The target is a MerR-like DNA binding protein from Hyphomicrobiales.

Target sequence: MFKTSDIAAACGVDRATVRSWLSRSPGFQVGTLENGARQFDRVEALALVITGETLSRQLGTPSEVLPIAALIAGGSPGRTVWLYRKDGKLTFSEWQPDVPAVAMPLSALDARL

Starting nanobody (VHH), numbered sequentially along the chain: QVQLVESGGGLVQAGGSLRLSCAASGNISGIFAMGWYRQTPGSQRELVATIAGEDLRSAGNTNYVDSVKGRFTISGDNAKNTVYLQMSSLKPEDTAVYYCNLFLNFNPNRPRTSYWGQGTQVTVSS

Structure prediction before any mutation:
Amino acid sequence: MFKTSDIAAACGVDRATVRSWLSRSPGFQVGTLENGARQFDRVEALALVITGETLSRQLGTPSEVLPIAALIAGGSPGRTVWLYRKDGKLTFSEWQPDVPAVAMPLSALDARL
Amino acid sequence: QVQLVESGGGLVQAGGSLRLSCAASGNISGIFAMGWYRQTPGSQRELVATIAGEDLRSAGNTNYVDSVKGRFTISGDNAKNTVYLQMSSLKPEDTAVYYCNLFLNFNPNRPRTSYWGQGTQVTVSS
Repeated sequence: MFKTSDIAAACGVDRATVRSWLSRSPGFQVGTLENGARQFDRVEALALVITGETLSRQLGTPSEVLPIAALIAGGSPGRTVWLYRKDGKLTFSEWQPDVPAVAMPLSALDARL
Repeated sequence: QVQLVESGGGLVQAGGSLRLSCAASGNISGIFAMGWYRQTPGSQRELVATIAGEDLRSAGNTNYVDSVKGRFTISGDNAKNTVYLQMSSLKPEDTAVYYCNLFLNFNPNRPRTSYWGQGTQVTVSS
């Protein structure tokens, strides 16, 4: 299990920033509360690392990003996923799209954990 | 406590169709996001199709891996807490164990918001 501090270190941000992502996504959360502290399995931790990377690129808000990041993190980290906006929505593809997009090399992001 | 019941797998000839279901029961406040994944022996689990957002029935909230586009359709019935994967034009390379992953709306009284099914085998013979 991973803690908020582990996520913060992997993303190069402080713990308050990670907590702010969770508070700004009230309809969708990851992690399990244990003794007042939130803990994450590896898939959930990767979802938060993807979230941090996506937010650093200004591609969306925490409530837009976190659900998509969680779905991406459920699959193999041995691939690259491309995140982009189309028709006002954040989406992703396993192939580079014809529009500007951000590459998420999942194995490199997973390795930060 | 939340339980996931996957169904619809089986043996089918190439060109055939199957419909996978994943029904969530228990203390459910709603399905926020869902994905279907598959795994073959010796490989990592791979994403197949996702549905996310405000309305699980919206086509704008779906995404597919390129190898299944046009053949597979993901859909949800939030009133029944169930998501589906309609698979058509099946090929031997679609043979895998298929897993659902459900993300429920946050509930501070529930120990987790993410659940995995046990998997259902899909076998496509030539």

All structures and outcomes described here are computed predictions, and none has been tested experimentally.

The first variant carries R57K/N109P. The predicted verdict is a large gain over the starting design. Neither binder position 57 in CDR2 nor 109 in CDR3 holds a lasting contact with the target, before or after, and binder Pro111 loses its backbone hydrogen bond to target Thr32. The contacts do not explain the gain, although proline may stiffen CDR3 in a useful shape. Both edits are kept, and this variant becomes the baseline.

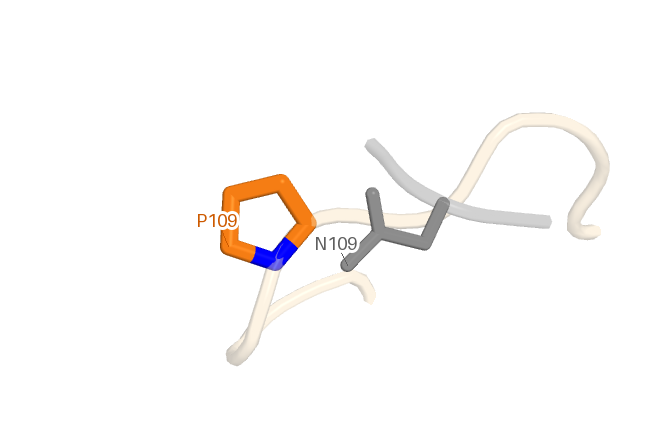
N109P, with the old binder laid onto the new pose and no target residue near enough to draw; close-ups show old side chains in gray, new ones in orange and target residues in blue. Each close-up shows one of several predicted models, with close polar atoms joined by dashes; a bond that most other predictions lack is treated as absent in the text.

Should A52K/P111S/S114G be made, recognition of the target is predicted to deteriorate sharply. In the baseline, binder Ala52 in CDR2 grazes target Leu71, while in CDR3 Pro111 shares a backbone hydrogen bond with target Leu33 and Ser114 brushes target Glu44. The variant cannot be placed reliably on the target. A charged lysine may suit the nonpolar leucine poorly, and the other edits may loosen the loop.

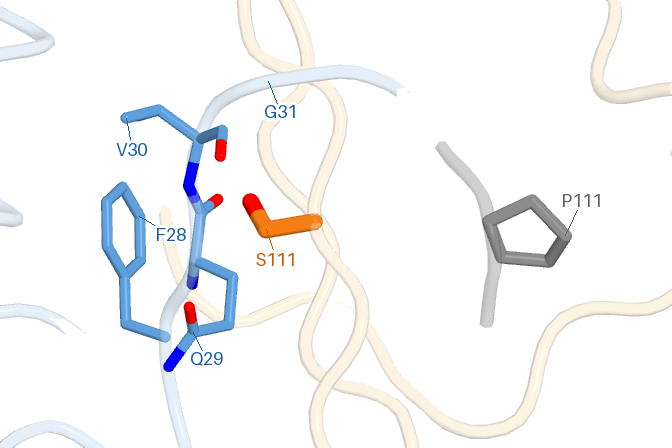
P111S, with the variant laid onto the earlier pose beside target Phe28, Gln29, Val30 and Gly31.

The T50V/F103W/S114T variant, built from the baseline, is predicted to be much the weaker binder. Before the edits, binder Thr50 in CDR2 rests against target Leu71 and Phe92, and binder Phe103 in CDR3 lies on target Phe28, Ala70 and Leu71. The variant removes a hydroxyl and enlarges a ring on this hydrophobic surface, and adds a methyl group near target Glu44. No dependable complex emerges to show which change does the harm.

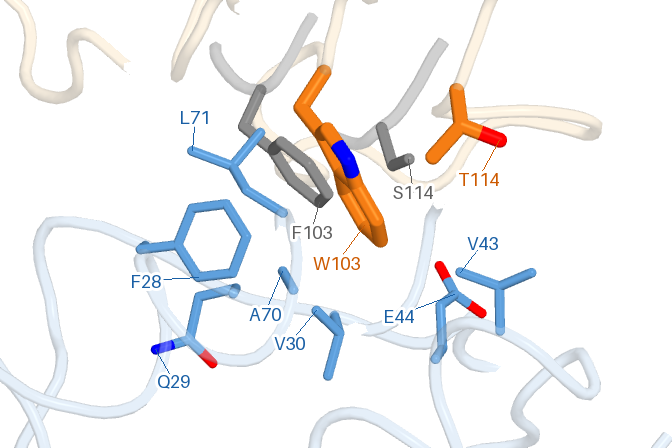
F103W and S114T, with target residues including Phe28, Glu44, Ala70 and Leu71.

For F32Y/G35D/T113S, the computed verdict is a large loss. Binder Phe32 in CDR1 normally covers target Gly27, Phe28 and Pro67, Gly35 in the same loop lies just within reach of target Leu71, and Thr113 in CDR3 hydrogen-bonds to the backbone of target Gln29. The variant has no trustworthy docked structure. One plausible cost is an aspartate crowded against a hydrophobic surface where there was no side chain.

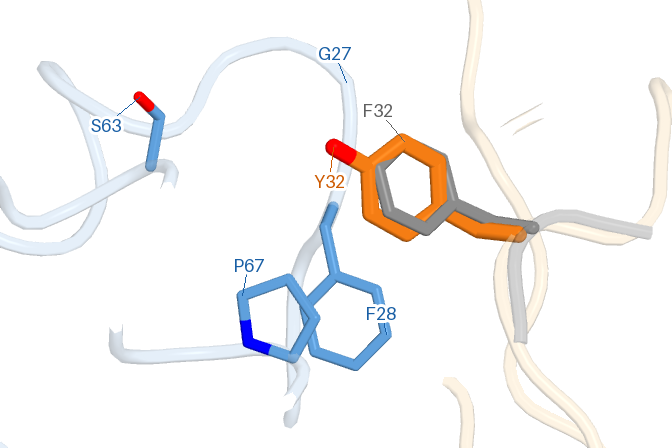
F32Y, with the variant laid onto the earlier pose beside target Gly27, Phe28, Ser63 and Pro67.

Should S58N/N105T be made, recognition is expected to deteriorate markedly. Binder Ser58 in CDR2 and Asn105 in CDR3 only skim target Lys89 and Gly27, respectively, and their replacements keep no regular contact. Elsewhere, binder framework residue Asp66 loses its hydrogen bond to target Trp95. These small changes hardly account for so large a drop, which may involve loop conformation.

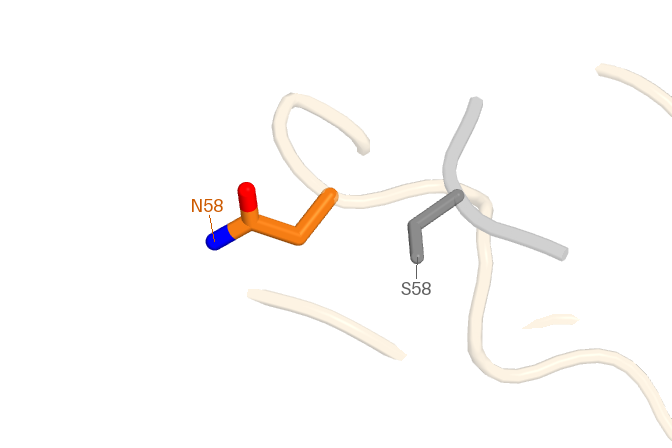
S58N, with the old binder laid onto the new pose and no target residue close enough to draw.

Built from the same baseline, F32L/L56F/N105R is modelled as a far weaker binder. Binder Leu32 retains target Phe28 but gives up Gly27 and Pro67, suggesting that it covers this patch less well than a flat ring. Binder position 56 in CDR2 stays clear of the target, and Arg105 touches target Gly27 as lightly as asparagine does. The bond from binder Asp66 to target Trp95 is again absent.

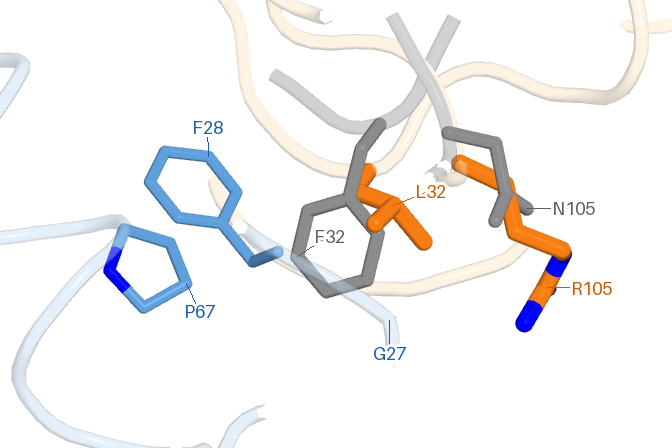
F32L and N105R, with target Gly27, Phe28 and Pro67.

The CDR3 edits F106V/R112H/S114G are evaluated together, and the predicted verdict is a large loss. Binder Phe106 lies against target Gly27 and Gln29 and shares a backbone hydrogen bond with the former; Val106 keeps none of this. Binder residue 112 trades faint contacts with target Gly31 and Thr32 for one with Glu44, which binder Gly114 no longer reaches. The binder shifts, gaining framework contacts with target Ile72, Thr91 and Ser93 but losing the bond from its Thr113 to target Gln29. The new contacts apparently cannot replace the grip of CDR3.

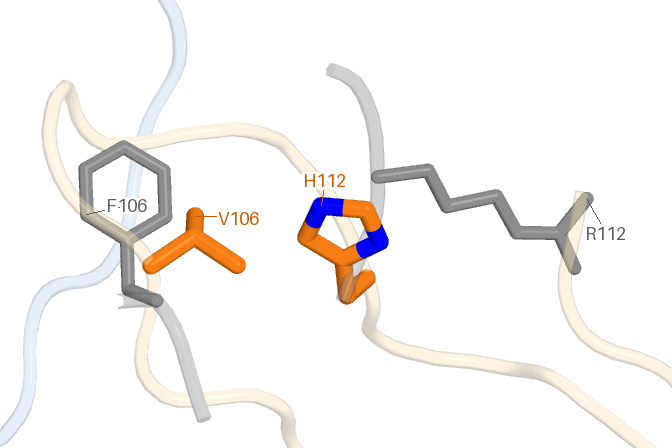
R112H and F106V, with the old binder laid onto the new pose and no target residue within drawing range.

Should F32Y/P111F be made, modelled recognition will deteriorate greatly. Binder Tyr32 keeps only target Phe28, so an aromatic ring alone does not ensure the original fit. Binder Phe111 loses the backbone bond to target Leu33 and gets only glancing contacts with Phe28 and Glu44 in return. Binder Asp66 also loses its bond to target Trp95. Either edit could be responsible.

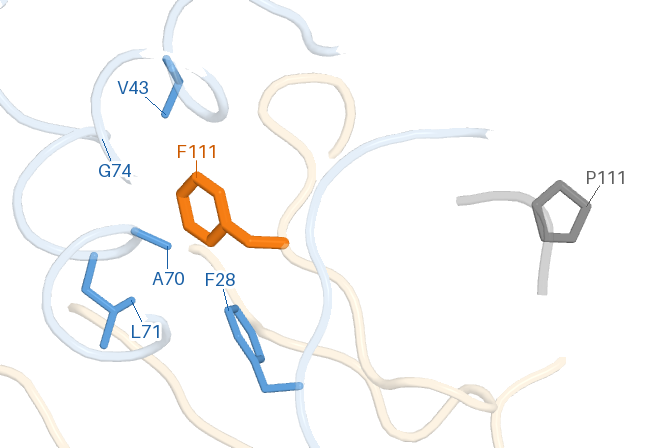
P111F, with the old binder laid onto the new pose and target Phe28, Val43, Ala70, Leu71 and Gly74.

The F32N/R112E variant is predicted to bind far more weakly than the baseline. Binder Asn32 forms a hydrogen bond to the backbone of target Gly27, but the ring's packing is gone, and binder Glu112 loses the light contacts that arginine makes. One polar bond is probably poor compensation for buried nonpolar surface. Glutamate may also be unwelcome near target Asp41, which forms a salt bridge with binder Arg112 in the starting design.

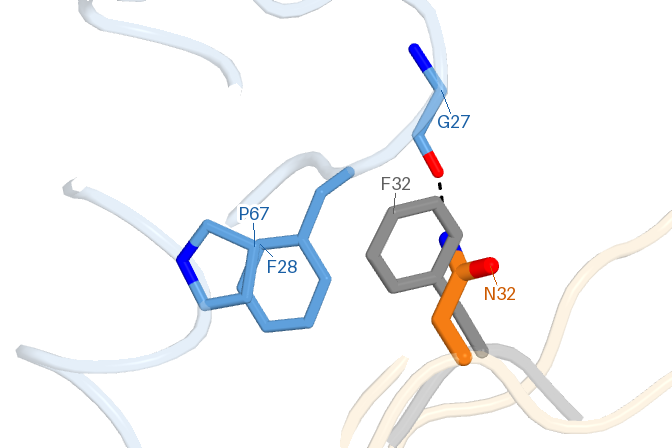
F32N, with target Gly27, Phe28 and Pro67.

For A52I/F106L/T113N, the computed verdict is a gain. Where alanine only grazes target Leu71, binder Ile52 nestles against Pro67, Ile68 and Leu71 of the target helix. Binder Leu106 still lies on target Gly27 and Gln29, though without the backbone bond, and binder Asn113 hydrogen-bonds to target Gln29 in place of threonine's bond to its backbone. Binder Ala33 eases off target Leu71, binder Arg112 settles on target Thr32, and binder Asp66 gains a backbone hydrogen bond to target Glu94, although their like charges come close. Better hydrophobic filling by Ile52 is a likely contributor, but no variant isolates it. All three edits enter the baseline.

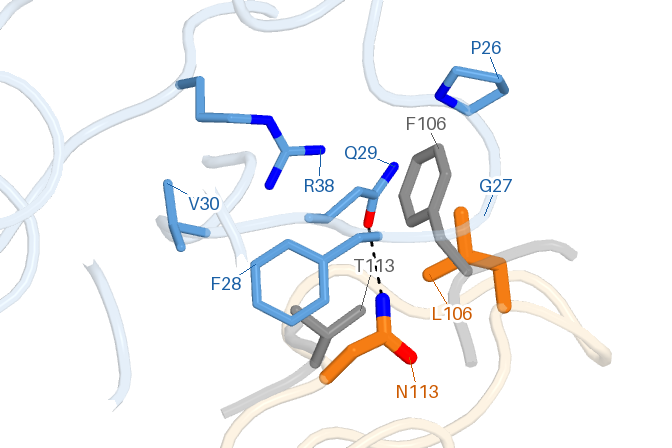
F106L and T113N, with target residues including Gly27, Phe28, Gln29 and Arg38.

Should F32D/A33V be made in this new baseline, recognition is predicted to deteriorate steeply. Binder Phe32 now sits on target Phe28 and Pro67, whereas Asp32 merely brushes target Gly27. Its CDR1 neighbour Val33 adds packing against target Phe28 and Leu71, apparently too little to offset exchanging a ring for a charge. Binder Arg112 also stops resting on target Thr32, and the bond from binder Asn113 moves to the backbone of target Gln29.

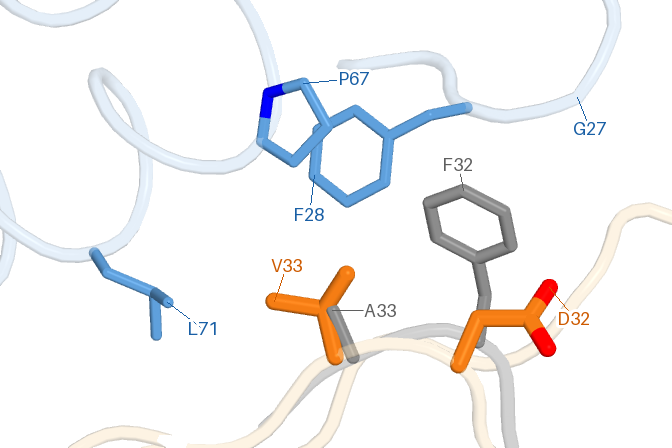
A33V and F32D, with target Gly27, Phe28, Pro67 and Leu71.

The P111G/N113Y/S114H variant is computed to be much the weaker binder. Binder Gly111 loses the backbone bond to target Leu33, and Tyr113 leans on target Gln29 without hydrogen-bonding to it. Binder His114 gains a bond to target Asp41 and packing against Val43 and Glu44, and binder Ala33 regains target Leu71. However, binder Leu106 leaves target Gly27 and Gln29, and framework Arg45 loses its bond to the backbone of target Gly74. The losses along CDR3 seem to outweigh the additions.

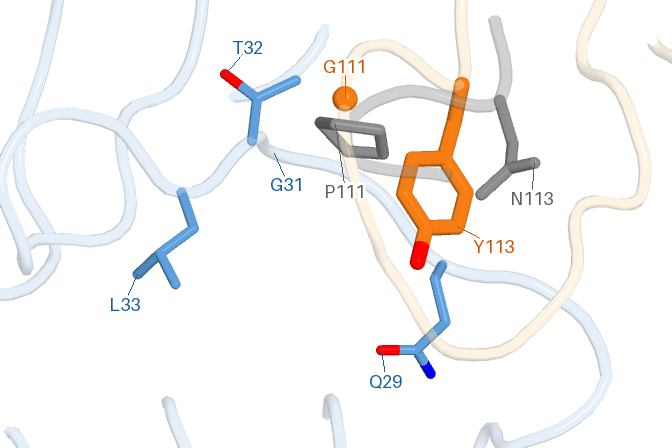
P111G and N113Y, with target Gln29, Gly31, Thr32 and Leu33.

With I52L/F103I/R110N, the predicted verdict is a large loss. Binder Ile52 and Phe103 both press on target Leu71 and its neighbours, while Arg110 in CDR3 only skims target Gln29. No reliable complex is obtained, so the new contacts are unknown. Both packing positions remain hydrophobic, which suggests that shape matters too, although the removed charge could contribute.

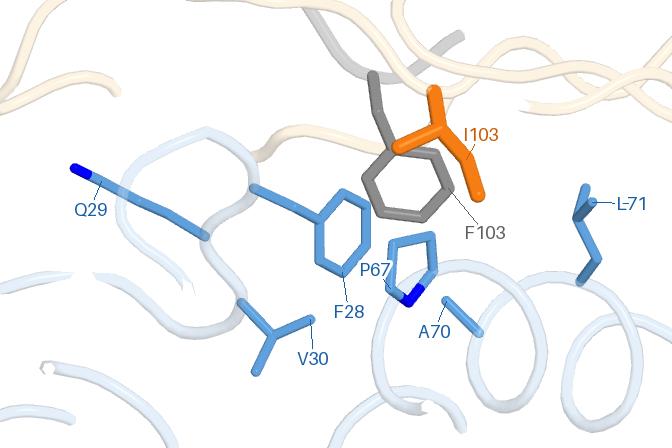
F103I, with target Phe28, Gln29, Val30, Pro67, Ala70 and Leu71.

Should F103W/P111G be made, recognition is expected to continue essentially unaltered. Binder Trp103 keeps target Phe28 and Ala70 and exchanges Leu71 for Val30 and Glu44. The backbone of binder Gly111 bonds to target Thr32 instead of Leu33. Contacts elsewhere are gained with target Thr91 and Gln29 and lost with Gly74, Trp95 and Gly27, and these trades appear to balance. Tryptophan can therefore be accommodated here, so its bulk alone is unlikely to explain the result for T50V/F103W/S114T. Neither edit is carried forward.

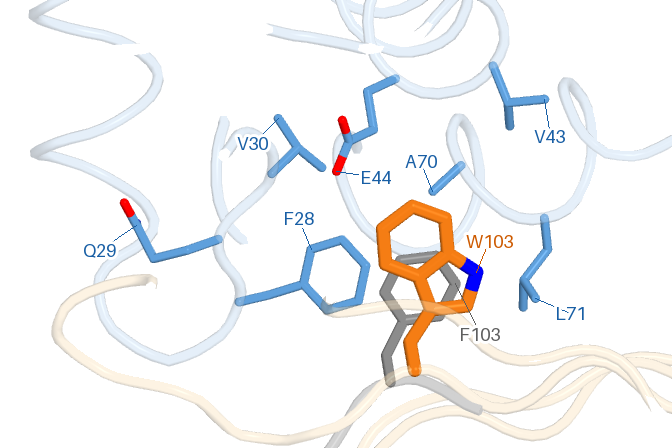
F103W, with target residues including Phe28, Val30, Glu44, Ala70 and Leu71.

Built from the baseline, F32H/F103L/R112N is predicted to be a far weaker binder. It replaces both binder phenylalanines that meet target Phe28, one with a more polar ring and one with a smaller aliphatic group. It also removes binder Arg112, which in this baseline hydrogen-bonds to target Thr32 and forms salt bridges with Asp41 and Glu44 that neutral asparagine cannot make. The variant finds no convincing position on the target, and the three effects cannot be separated.

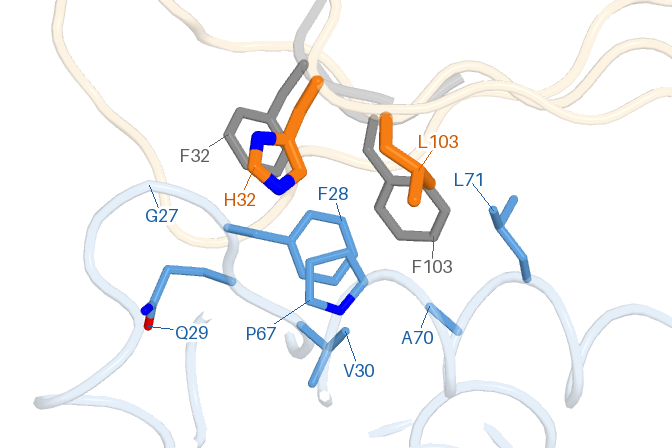
F103L and F32H, with target residues including Gly27, Phe28, Pro67, Ala70 and Leu71.

For F32I/R110Y/P111R, the modelled verdict is a large loss. Binder Ile32 keeps target Phe28 but misses Pro67. Binder Tyr110 gains packing against target Leu33, while binder Arg111 forfeits the backbone bond to that residue and binder Leu106 lifts off target Gly27 and Gln29. Extra packing by binder Ala33 and Asn63, and relief of the charge clash near target Glu94, appear insufficient to make up for the loosened loops.

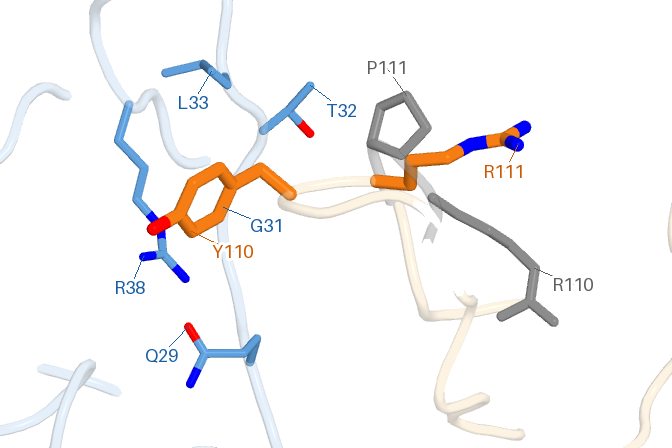
P111R and R110Y, with target Gln29, Gly31, Thr32, Leu33 and Arg38.

The best design overall carries A52I/R57K/F106L/N109P/T113N. It is predicted to be far better than the starting design, and its interface is modelled with confidence.

Final sequence: QVQLVESGGGLVQAGGSLRLSCAASGNISGIFAMGWYRQTPGSQRELVATIIGEDLKSAGNTNYVDSVKGRFTISGDNAKNTVYLQMSSLKPEDTAVYYCNLFLNLNPPRPRNSYWGQGTQVTVSS

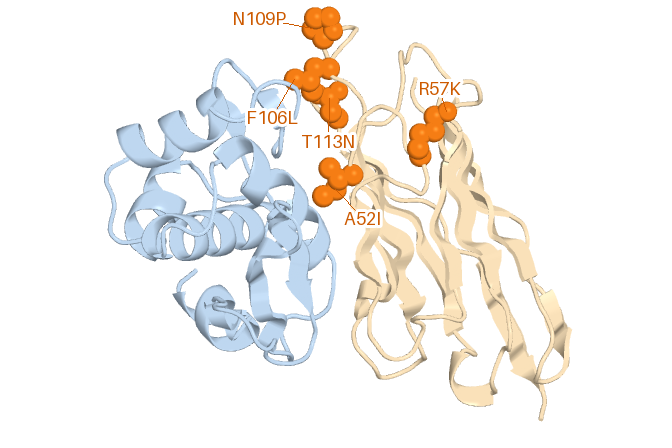
The whole final complex, with the target in pale blue, the binder in pale orange and side chains that differ from the start as orange spheres.

The predictions favor a binder that covers target Phe28 and the helical surface from Pro67 to Leu71 with closely fitted hydrophobic side chains: phenylalanine at 32, isoleucine at 52 and a large aromatic residue at 103. In CDR3, they favor leucine or phenylalanine at 106 against target Gly27 and Gln29, a backbone hydrogen bond from 111 to target Leu33 or Thr32, arginine at 112 facing target Asp41 and Glu44, and a small hydrogen-bonding residue at 113 for target Gln29. Binder Lys57 and Pro109 are favored as a pair despite having no lasting target contact.

The binder framework, unedited throughout, carries much of the remaining modelled interface. Its Tyr37, Gln44, Arg45 and Trp116 meet the target from Leu71 to Ser76, and its Glu46 pairs with target Arg79. Binder Leu47, Asn63, Val65 and Asp66, together with Thr50 of CDR2, engage the target from Thr91 to Trp95.

The predictions disfavor variants that replace binder Phe32, make 103 aliphatic, put a charge beside target Leu71, remove binder Arg112 or pull residue 106 off the target, even when contacts appear elsewhere. Because every variant combines edits, these preferences for individual positions remain inferences.